Side-chain substitutions in an antibody Fv against an Rrf2 family regulator

The target was an Rrf2 family transcriptional regulator from Bacteroidota, or possibly one domain of it.

Target sequence: MKFNTKTRYGIRVMIEVALNGGPEGIYQKDIAENLDLSVKYLDQIIASLKAAGLIANVRGRKSGYVLGRDPSQITIYDIHRAFEPGIYVVDCLSKNYECEKASRCTARDFWDILNQKVVDHFKSITVEALVADVRKRNEEKA

Starting Fv, with each chain numbered sequentially: VH: QVQLVQSGAEVKKPGASVKVSCKASGYDFSISYIHWVRQAPGQGLEWIGKILVYADLTHFNQKFEDRATLTVDRSTSTVYMELSSLRSEDTAVYYCAKLGYPESDYWGQGTTVTVSS VL: DIQMTQSPSSLSASVGDRVTITCRTSGNIKYNLAWYQQKPGKAPKLLIYNADFLADAVPSRFSGSGSGTDYTLTISSLQPEDFATYYCQHYLSLSSTFGGGTKVEIK

The predicted pose of the binder on its target:
Amino acid sequence: MKFNTKTRYGIRVMIEVALNGGPEGIYQKDIAENLDLSVKYLDQIIASLKAAGLIANVRGRKSGYVLGRDPSQITIYDIHRAFEPGIYVVDCLSKNYECEKASRCTARDFWDILNQKVVDHFKSITVEALVADVRKRNEEKA
Amino acid sequence: QVQLVQSGAEVKKPGASVKVSCKASGYDFSISYIHWVRQAPGQGLEWIGKILVYADLTHFNQKFEDRATLTVDRSTSTVYMELSSLRSEDTAVYYCAKLGYPESDYWGQGTTVTVSS
Amino acid sequence: DIQMTQSPSSLSASVGDRVTITCRTSGNIKYNLAWYQQKPGKAPKLLIYNADFLADAVPSRFSGSGSGTDYTLTISSLQPEDFATYYCQHYLSLSSTFGGGTKVEIK
């Protein structure tokens, strides 16, 4: 199982917005440059993050971006949930999946427990913690 | 550890202004949001507004937009809430808060503002 | 502006009962919702954030659920220490509002 590339870059975008903003926020062009992403691809990621309330324009259209709420209120699970309805380690755990073998699937309880552990891990990691870790590493190098 | 320490109680007359301070410590103030919330005696919680410290950007409950001001002094890690044109209905405990997870949200100790003639 | 309606405004229940409190919004808040507990003379205490995240050190009898415009706080088995007033709060897009509160009284 691979996680969505948008989730992976969504995490990097959130860190970038948290670290590199100012009175005007951070502009999309600067995020794209810093992350080495095409503007078109970044636009899709930003649209989803904004719709989920995780980032917002400082003043309106074409202004820079800021976090939509305190970085301690933004977890990796929230970022993932901006792109996917949830985390499902196997397809038969999702509400939108119709398993033709549902009546014969005897391992479902095992997959439910594993899935809960993955979800709990994603919920335990905040943008505030990630930013603090980045800053600590930068201070140690200096 | 995160700590929010507010200024002391205030007694004001109708029509005056009040300015409450909230000094923050124990976390990265530069990327912080600080909320202001009040609670009148026997009443519910009322969100006043918040300030994005790194952008110096404020957002308010519509009820308070014309009377409330939030400012920050980054050199002292202190946020200020000013409420003007006070009325008796503004008598409340005023809190600053860093609303967050995973451990808990953090609230200042509260500042009682009493508006009486 | 997103309006919030919290219900009920008060309730009475016995120890061991399942208690359900709802918060409805005028627009989709996309999981940007928290639940707080407040006891008299105390600052509010966070219970649930981002709709269904249990805050640290909060008993597992508390849970949050919902999406879109409908959100629920559930106490699966009410305990004597759960006497309090409960508030929801939305925080979509730099804006915020508290619900009106629900006072929980034990019979």

All structures and effects on binding were computed with a model, and none was measured.

The first variant carried light-chain Phe53→Lys in CDR-L2. In the starting design, which served as the initial reference, this phenylalanine lay against target Thr75, Tyr77 and Lys123. With the substitution, the predicted binding ranked far below that of the reference. The model could not place the variant reliably, so no new contacts could be assigned. The added positive charge was probably unwelcome so close to target Arg81 and Lys123.

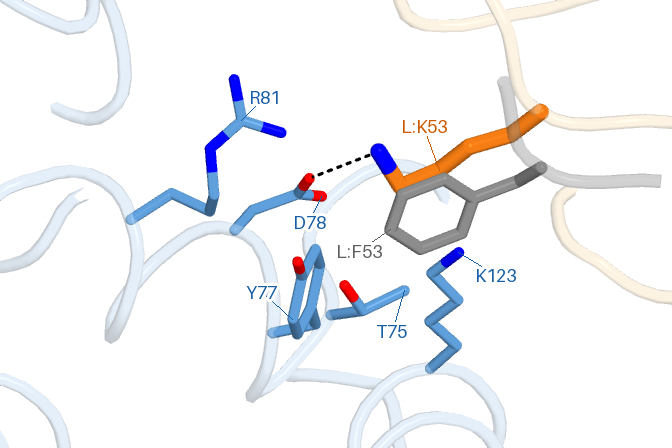
Light-chain Phe53→Lys, with the old side chain in gray, the new one in orange, and target Thr75, Tyr77, Asp78, Arg81 and Lys123 in blue. In every panel, a dashed line is a polar contact in that particular model; a bond that most other predictions lack is treated as absent in the text.

Heavy-chain Ala55→Gly removed a CDR-H2 methyl group that rested on Pro23 in a target loop. The Fv bearing it was predicted to underperform the reference. Its position on the target was uncertain, but glycine would give up a small hydrophobic contact and make the binder loop more flexible, and either could account for the loss.

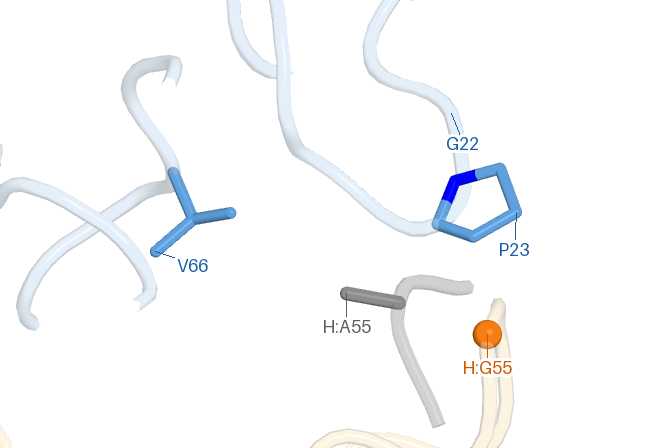
Heavy-chain Ala55→Gly beside target Gly22, Pro23 and Val66.

Light-chain Tyr31→Thr replaced a CDR-L1 ring that packed against target Arg81. When it was introduced, the modelled binding stayed about the same. Threonine made no persistent contact with the target. Heavy-chain Tyr33 also lost its packing with target Leu67 and Pro71, as did heavy-chain Leu57 with target Val58. The tyrosine at light-chain 31 thus appeared dispensable, but exchanging it offered no advantage, and it was retained.

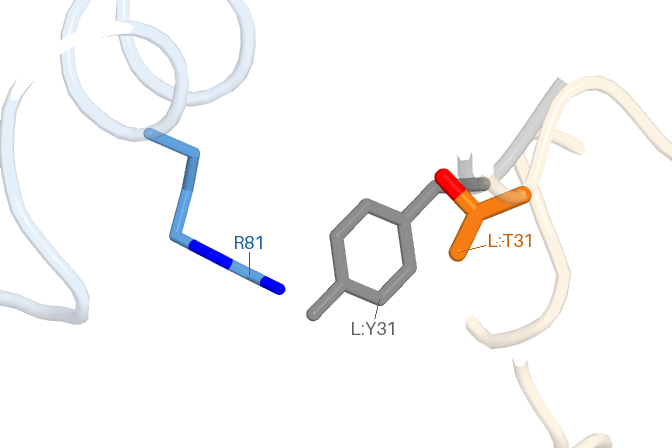
Light-chain Tyr31→Thr beside target Arg81.

Light-chain Asp52→Gln altered a CDR-L2 residue that formed salt bridges with Arg81 and Lys123, both in target helices. With glutamine included, the Fv was expected to bind less well than the reference. No dependable structure of the complex emerged. An amide can form hydrogen bonds but has no charge to offset two basic side chains, which was the likely shortcoming.

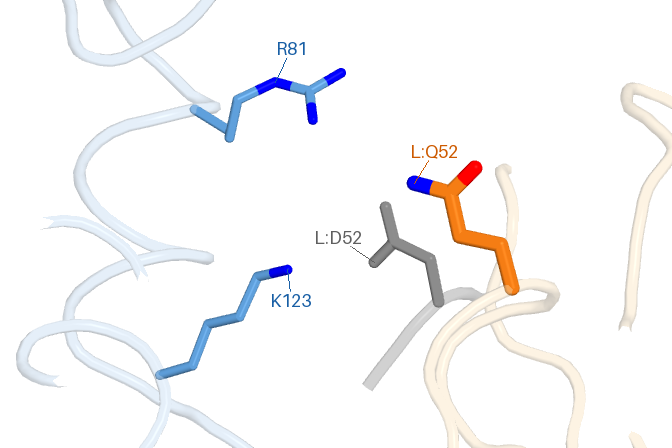
Light-chain Asp52→Gln beside target Arg81 and Lys123.

The next variant was heavy-chain Ile31→Tyr/light-chain Phe53→Arg. The isoleucine, in CDR-H1, contacted target Pro71, and the phenylalanine covered target Thr75, Tyr77 and Lys123. Once both were replaced, the predicted binding fell far below the reference. The binding mode was unresolved, and the two effects could not be separated. The result was consistent with the earlier lysine variant in suggesting that a cation suited light-chain 53 poorly, although the bulkier tyrosine may also have contributed.

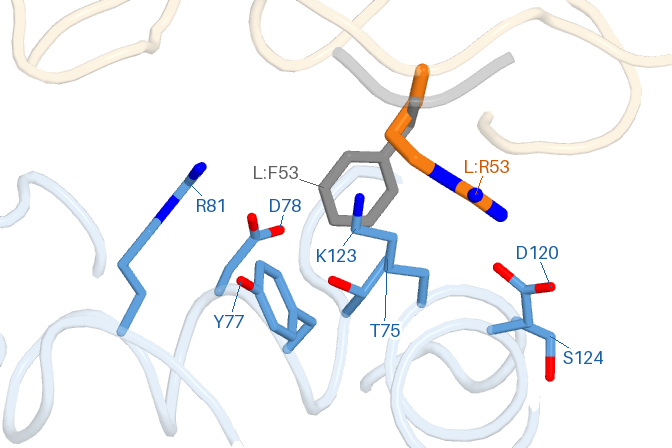
Light-chain Phe53→Arg beside target Thr75, Tyr77, Asp78, Arg81, Asp120, Lys123 and Ser124.

Light-chain Leu94→Arg changed a CDR-L3 residue that sat against target Ala56 and Gly68. With this substitution, the Fv ranked below the reference in predicted binding. The model settled on no clear arrangement. Alanine and glycine present a small, uncharged surface, which presumably suited leucine better than a long side chain whose charge needs water or an acidic partner.

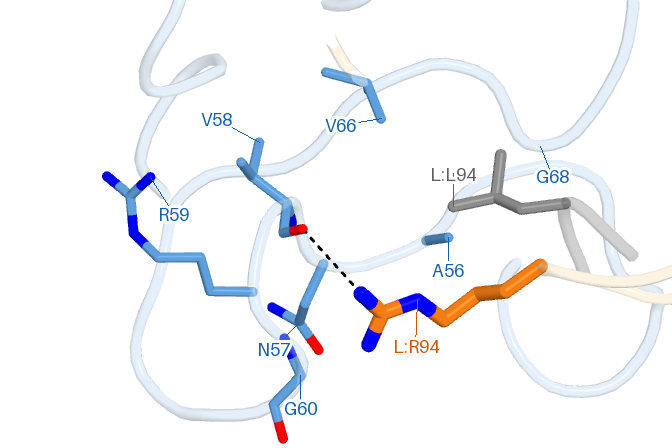
Light-chain Leu94→Arg beside target Ala56, Asn57, Val58, Arg59, Gly60, Val66 and Gly68.

Heavy-chain Leu99→Asn lay in CDR-H3, where the leucine only grazed target Asp70, Ser72 and Gln73. The Fv bearing asparagine was predicted to outperform the reference. The new residue formed a hydrogen bond through its backbone to target Ser72 and packed against Gln73, while heavy-chain Tyr101 gained contact with target Thr126. A small polar residue probably let CDR-H3 settle more closely against this polar target loop. The variant became the reference.

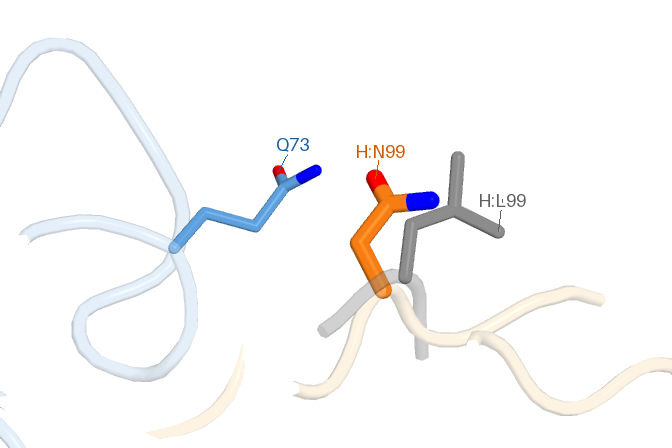
Heavy-chain Leu99→Asn beside target Gln73.

Light-chain Asp52→Asn removed the charge from an aspartate that, in the new reference, was paired with target Arg81. When it was introduced, the computed binding weakened. Asparagine made only glancing contact with target Arg81 and Lys123, and a new hydrogen bond from heavy-chain Tyr33 to the backbone of target Arg69 did not compensate. Because asparagine is nearly the same size as aspartate, this result pointed more directly than the glutamine variant to the importance of the negative charge.

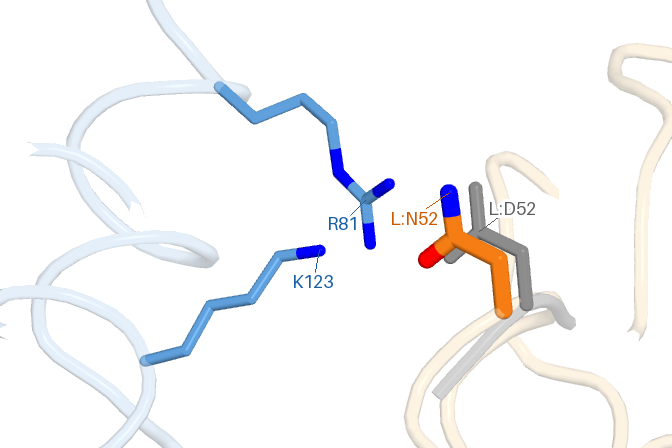
Light-chain Asp52→Asn beside target Arg81 and Lys123.

Heavy-chain Val53→Pro/Asn99→Leu combined a substitution in CDR-H2 with a return to the original residue in CDR-H3. The valine had no lasting contact with the target, whereas the asparagine engaged target Ser72 and Gln73. With both included, the Fv was expected to trail the reference by a wide margin. The complex could not be modelled with confidence. Leucine had already compared unfavorably with asparagine, and proline may have added to the cost by distorting the loop between heavy-chain Leu52 and Tyr54, which both rested on target Val66.

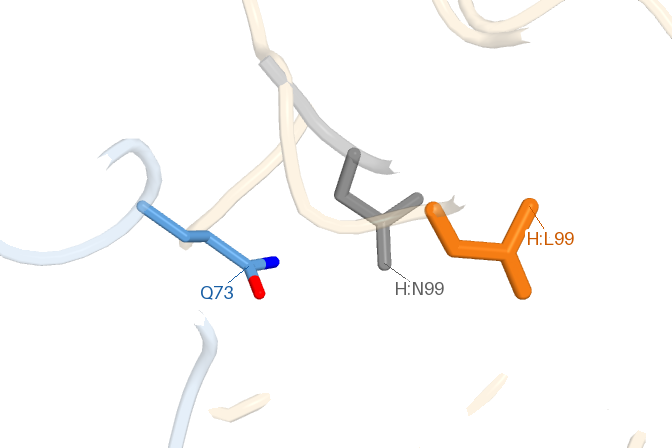
Heavy-chain Asn99→Leu beside target Gln73.

Light-chain Tyr49→Phe/Phe53→Thr changed a framework tyrosine that just brushed target Gln73, together with the ring lying on target Thr75, Tyr77 and Lys123. Once the pair was introduced, the predicted binding rose above the reference. Phe49 packed against target Gln73, and Thr53 kept only the contact with target Lys123. In addition, heavy-chain Ser32 hydrogen-bonded to target Asp70, and light-chain Asn50 packed against target Asp78. The smaller side chains may have allowed a closer fit, though neither could be credited alone. An aromatic ring was evidently not essential at light-chain 53, which supported charge as the problem with lysine and arginine. This variant became the reference.

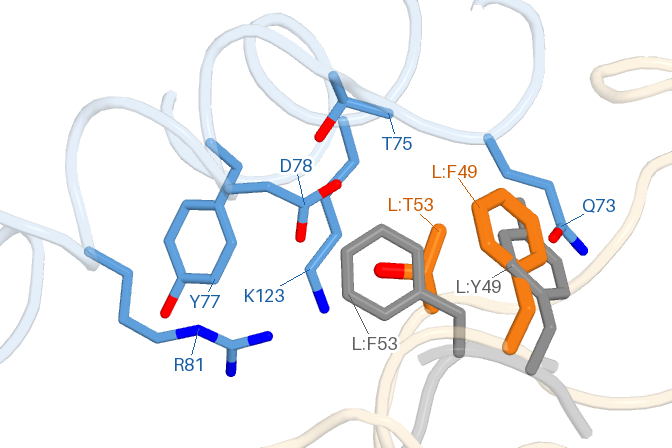
Light-chain Tyr49→Phe/Phe53→Thr beside target Gln73, Thr75, Tyr77, Asp78, Arg81 and Lys123.

Light-chain Lys30→Phe replaced a CDR-L1 lysine that lightly touched target Ala51 and Ala52. With phenylalanine, the Fv ranked alongside the reference in predicted binding. The ring packed against target Ala52 and Ala82, and heavy-chain Tyr33 gained packing with target Asp70 and Pro71. However, the heavy chain lost the hydrogen bond from Ser32 to target Asp70, along with the contacts of Tyr54 and Ala55 with target Gly22 and Pro23, respectively. Gains and losses apparently cancelled, and the lysine was kept.

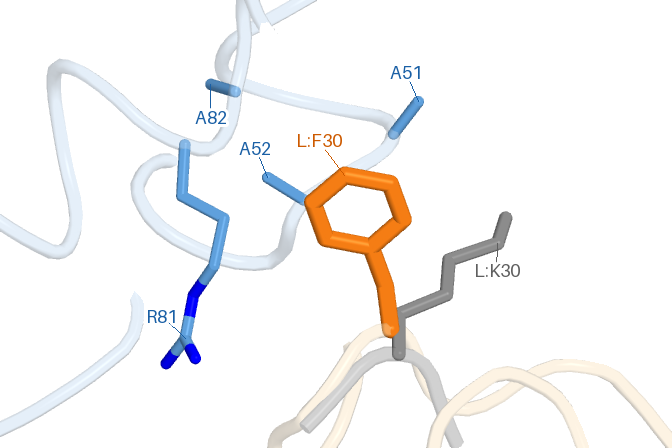
Light-chain Lys30→Phe beside target Ala51, Ala52, Arg81 and Ala82.

Heavy-chain Leu57→Trp enlarged a CDR-H2 side chain that contacted target Val58. The Fv bearing it was predicted to perform like the reference. Tryptophan spread across target Asn57, Val58 and Val66 and hydrogen-bonded to the Val58 backbone. Heavy-chain Tyr33 gained packing with target Gly68, and the backbone of heavy-chain Ala55 bonded to target Arg59. The contacts did not explain why this broader footprint brought no benefit, and the substitution was not adopted.

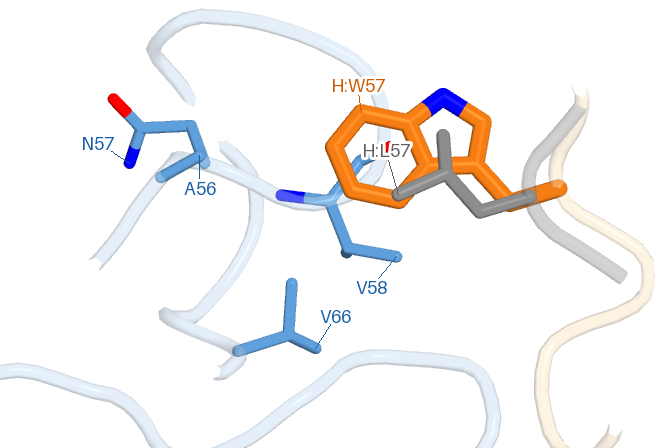
Heavy-chain Leu57→Trp beside target Ala56, Asn57, Val58 and Val66.

Heavy-chain Lys50→Leu altered a CDR-H2 lysine that had hydrogen-bonded to the backbone of target Gly68 in the starting design but hardly reached it in the current reference. When leucine was introduced, the predicted binding improved. Leucine itself made no consistent target contact. Heavy-chain Tyr33 gained packing with target Asp70 and Pro71, while heavy-chain Ile31 lost contact with target Pro71 and heavy-chain Ser32 lost its bond to target Asp70. These shifts did not clearly explain the gain, which may have come from removing a poorly paired charge at the interface. The variant became the reference.

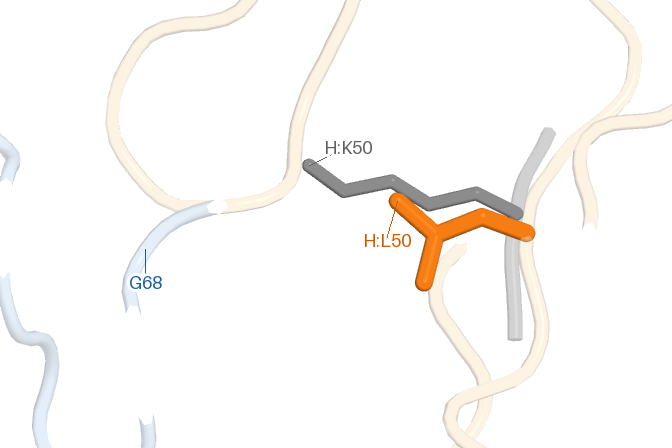
Heavy-chain Lys50→Leu beside target Gly68.

Heavy-chain Leu57→Trp/Pro102→Arg changed the leucine on target Val58 and a CDR-H3 proline that had no regular target contact. With both included, the Fv was expected to track the reference closely. Tryptophan again packed against target Val58 and bonded to its backbone, and heavy-chain Ala55 again bonded to target Arg59. The arginine only skimmed target Lys123 and Ser124, and heavy-chain Asn99 lost its hydrogen bond to target Ser72. The changes seemed to balance, and neither substitution was kept.

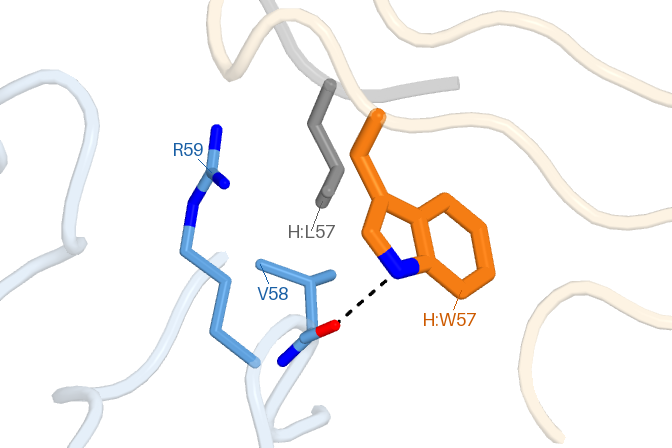
Heavy-chain Leu57→Trp, from the double variant, beside target Val58 and Arg59.

Heavy-chain Leu57→Trp was then made alone in the same reference, again replacing the leucine on target Val58. Once it was in place, the predicted binding stayed level with the reference. The interactions with target Val58 and Arg59 reappeared, but heavy-chain Asp28 lost its salt bridge with target Arg135, and heavy-chain Tyr33 and Leu52 lost contact with target Pro71 and Val66, respectively. Tryptophan appeared to be tolerated without adding to the whole, which implied that Arg102 had also had little effect. Leucine was retained.

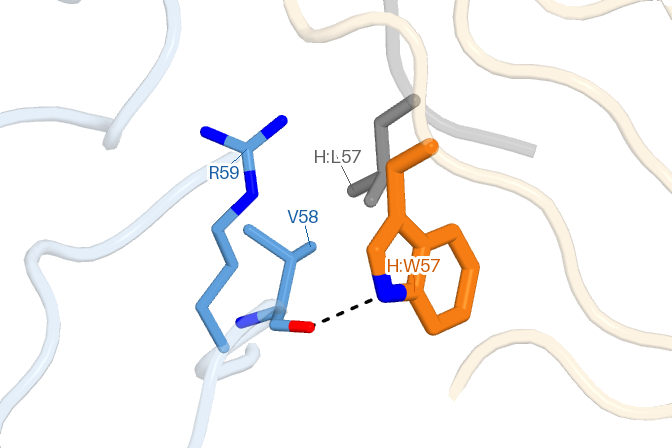
Heavy-chain Leu57→Trp beside target Val58 and Arg59.

Light-chain Asn32→Glu replaced a CDR-L1 amide that hydrogen-bonded to target Arg69 and to the backbone of target Ala52. With glutamate, the Fv ranked far below the reference in predicted binding. No reliable placement was obtained. Although glutamate could in principle pair with the arginine, it is longer than asparagine and cannot donate a hydrogen bond to a backbone carbonyl, so it probably could not bridge the two partners.

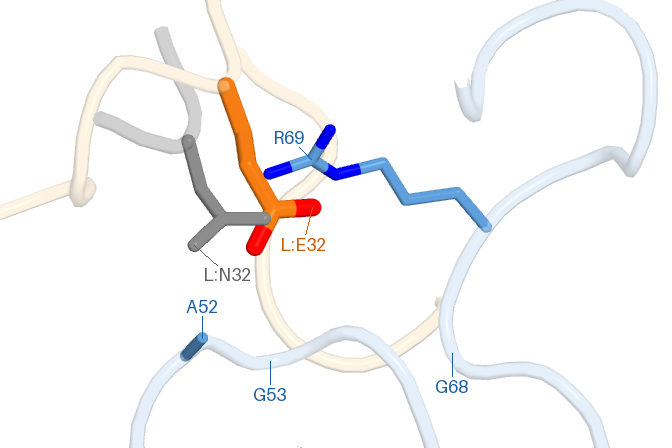
Light-chain Asn32→Glu beside target Ala52, Gly53, Gly68 and Arg69.

The best design overall carried heavy-chain Lys50→Leu/Leu99→Asn and light-chain Tyr49→Phe/Phe53→Thr. It was predicted to bind far better than the starting Fv, and its interface was modelled with confidence.

Final Fv: VH: QVQLVQSGAEVKKPGASVKVSCKASGYDFSISYIHWVRQAPGQGLEWIGLILVYADLTHFNQKFEDRATLTVDRSTSTVYMELSSLRSEDTAVYYCAKNGYPESDYWGQGTTVTVSS VL: DIQMTQSPSSLSASVGDRVTITCRTSGNIKYNLAWYQQKPGKAPKLLIFNADTLADAVPSRFSGSGSGTDYTLTISSLQPEDFATYYCQHYLSLSSTFGGGTKVEIK

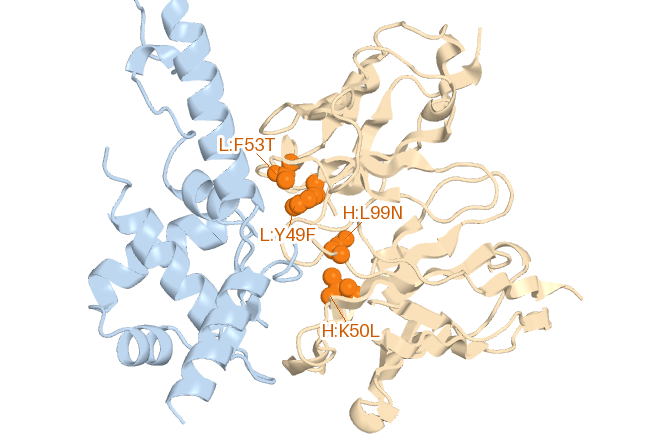
The final complex, with the target in pale blue, the Fv in pale orange and the side chains that differ from the starting design as orange spheres.

Much of the final interface centered on the target segment from Leu67 to Gln73. Heavy-chain Tyr33 lay along it, heavy-chain Lys98 paired with target Asp70, and light-chain Asn50 and Tyr91 engaged target Arg69. Farther out, heavy-chain Tyr54 covered target Gly21, Gly22 and Val66, heavy-chain Tyr101 met target Lys123, Ser124 and Thr126, and heavy-chain Asp28 paired with target Arg135. None of these binder residues was varied, so their importance rested on the modelled structure alone.

Among the positions tested, the predictions favored an acid at light-chain 52 facing target Arg81 and Lys123, and an uncharged neighbor at light-chain 53, best seen as threonine together with light-chain Phe49. They favored asparagine at light-chain 32 between target Ala52 and Arg69, and at heavy-chain 99 against target Ser72 and Gln73. Nonpolar side chains were preferred at heavy-chain 50 and 55 and at light-chain 94, whereas extra bulk at heavy-chain 57 or light-chain 30 earned nothing. The predictions argued against positive charge at light-chain 53 and 94, neutral amides at light-chain 52, glutamate at light-chain 32, glycine at heavy-chain 55 and, less certainly, proline at heavy-chain 53.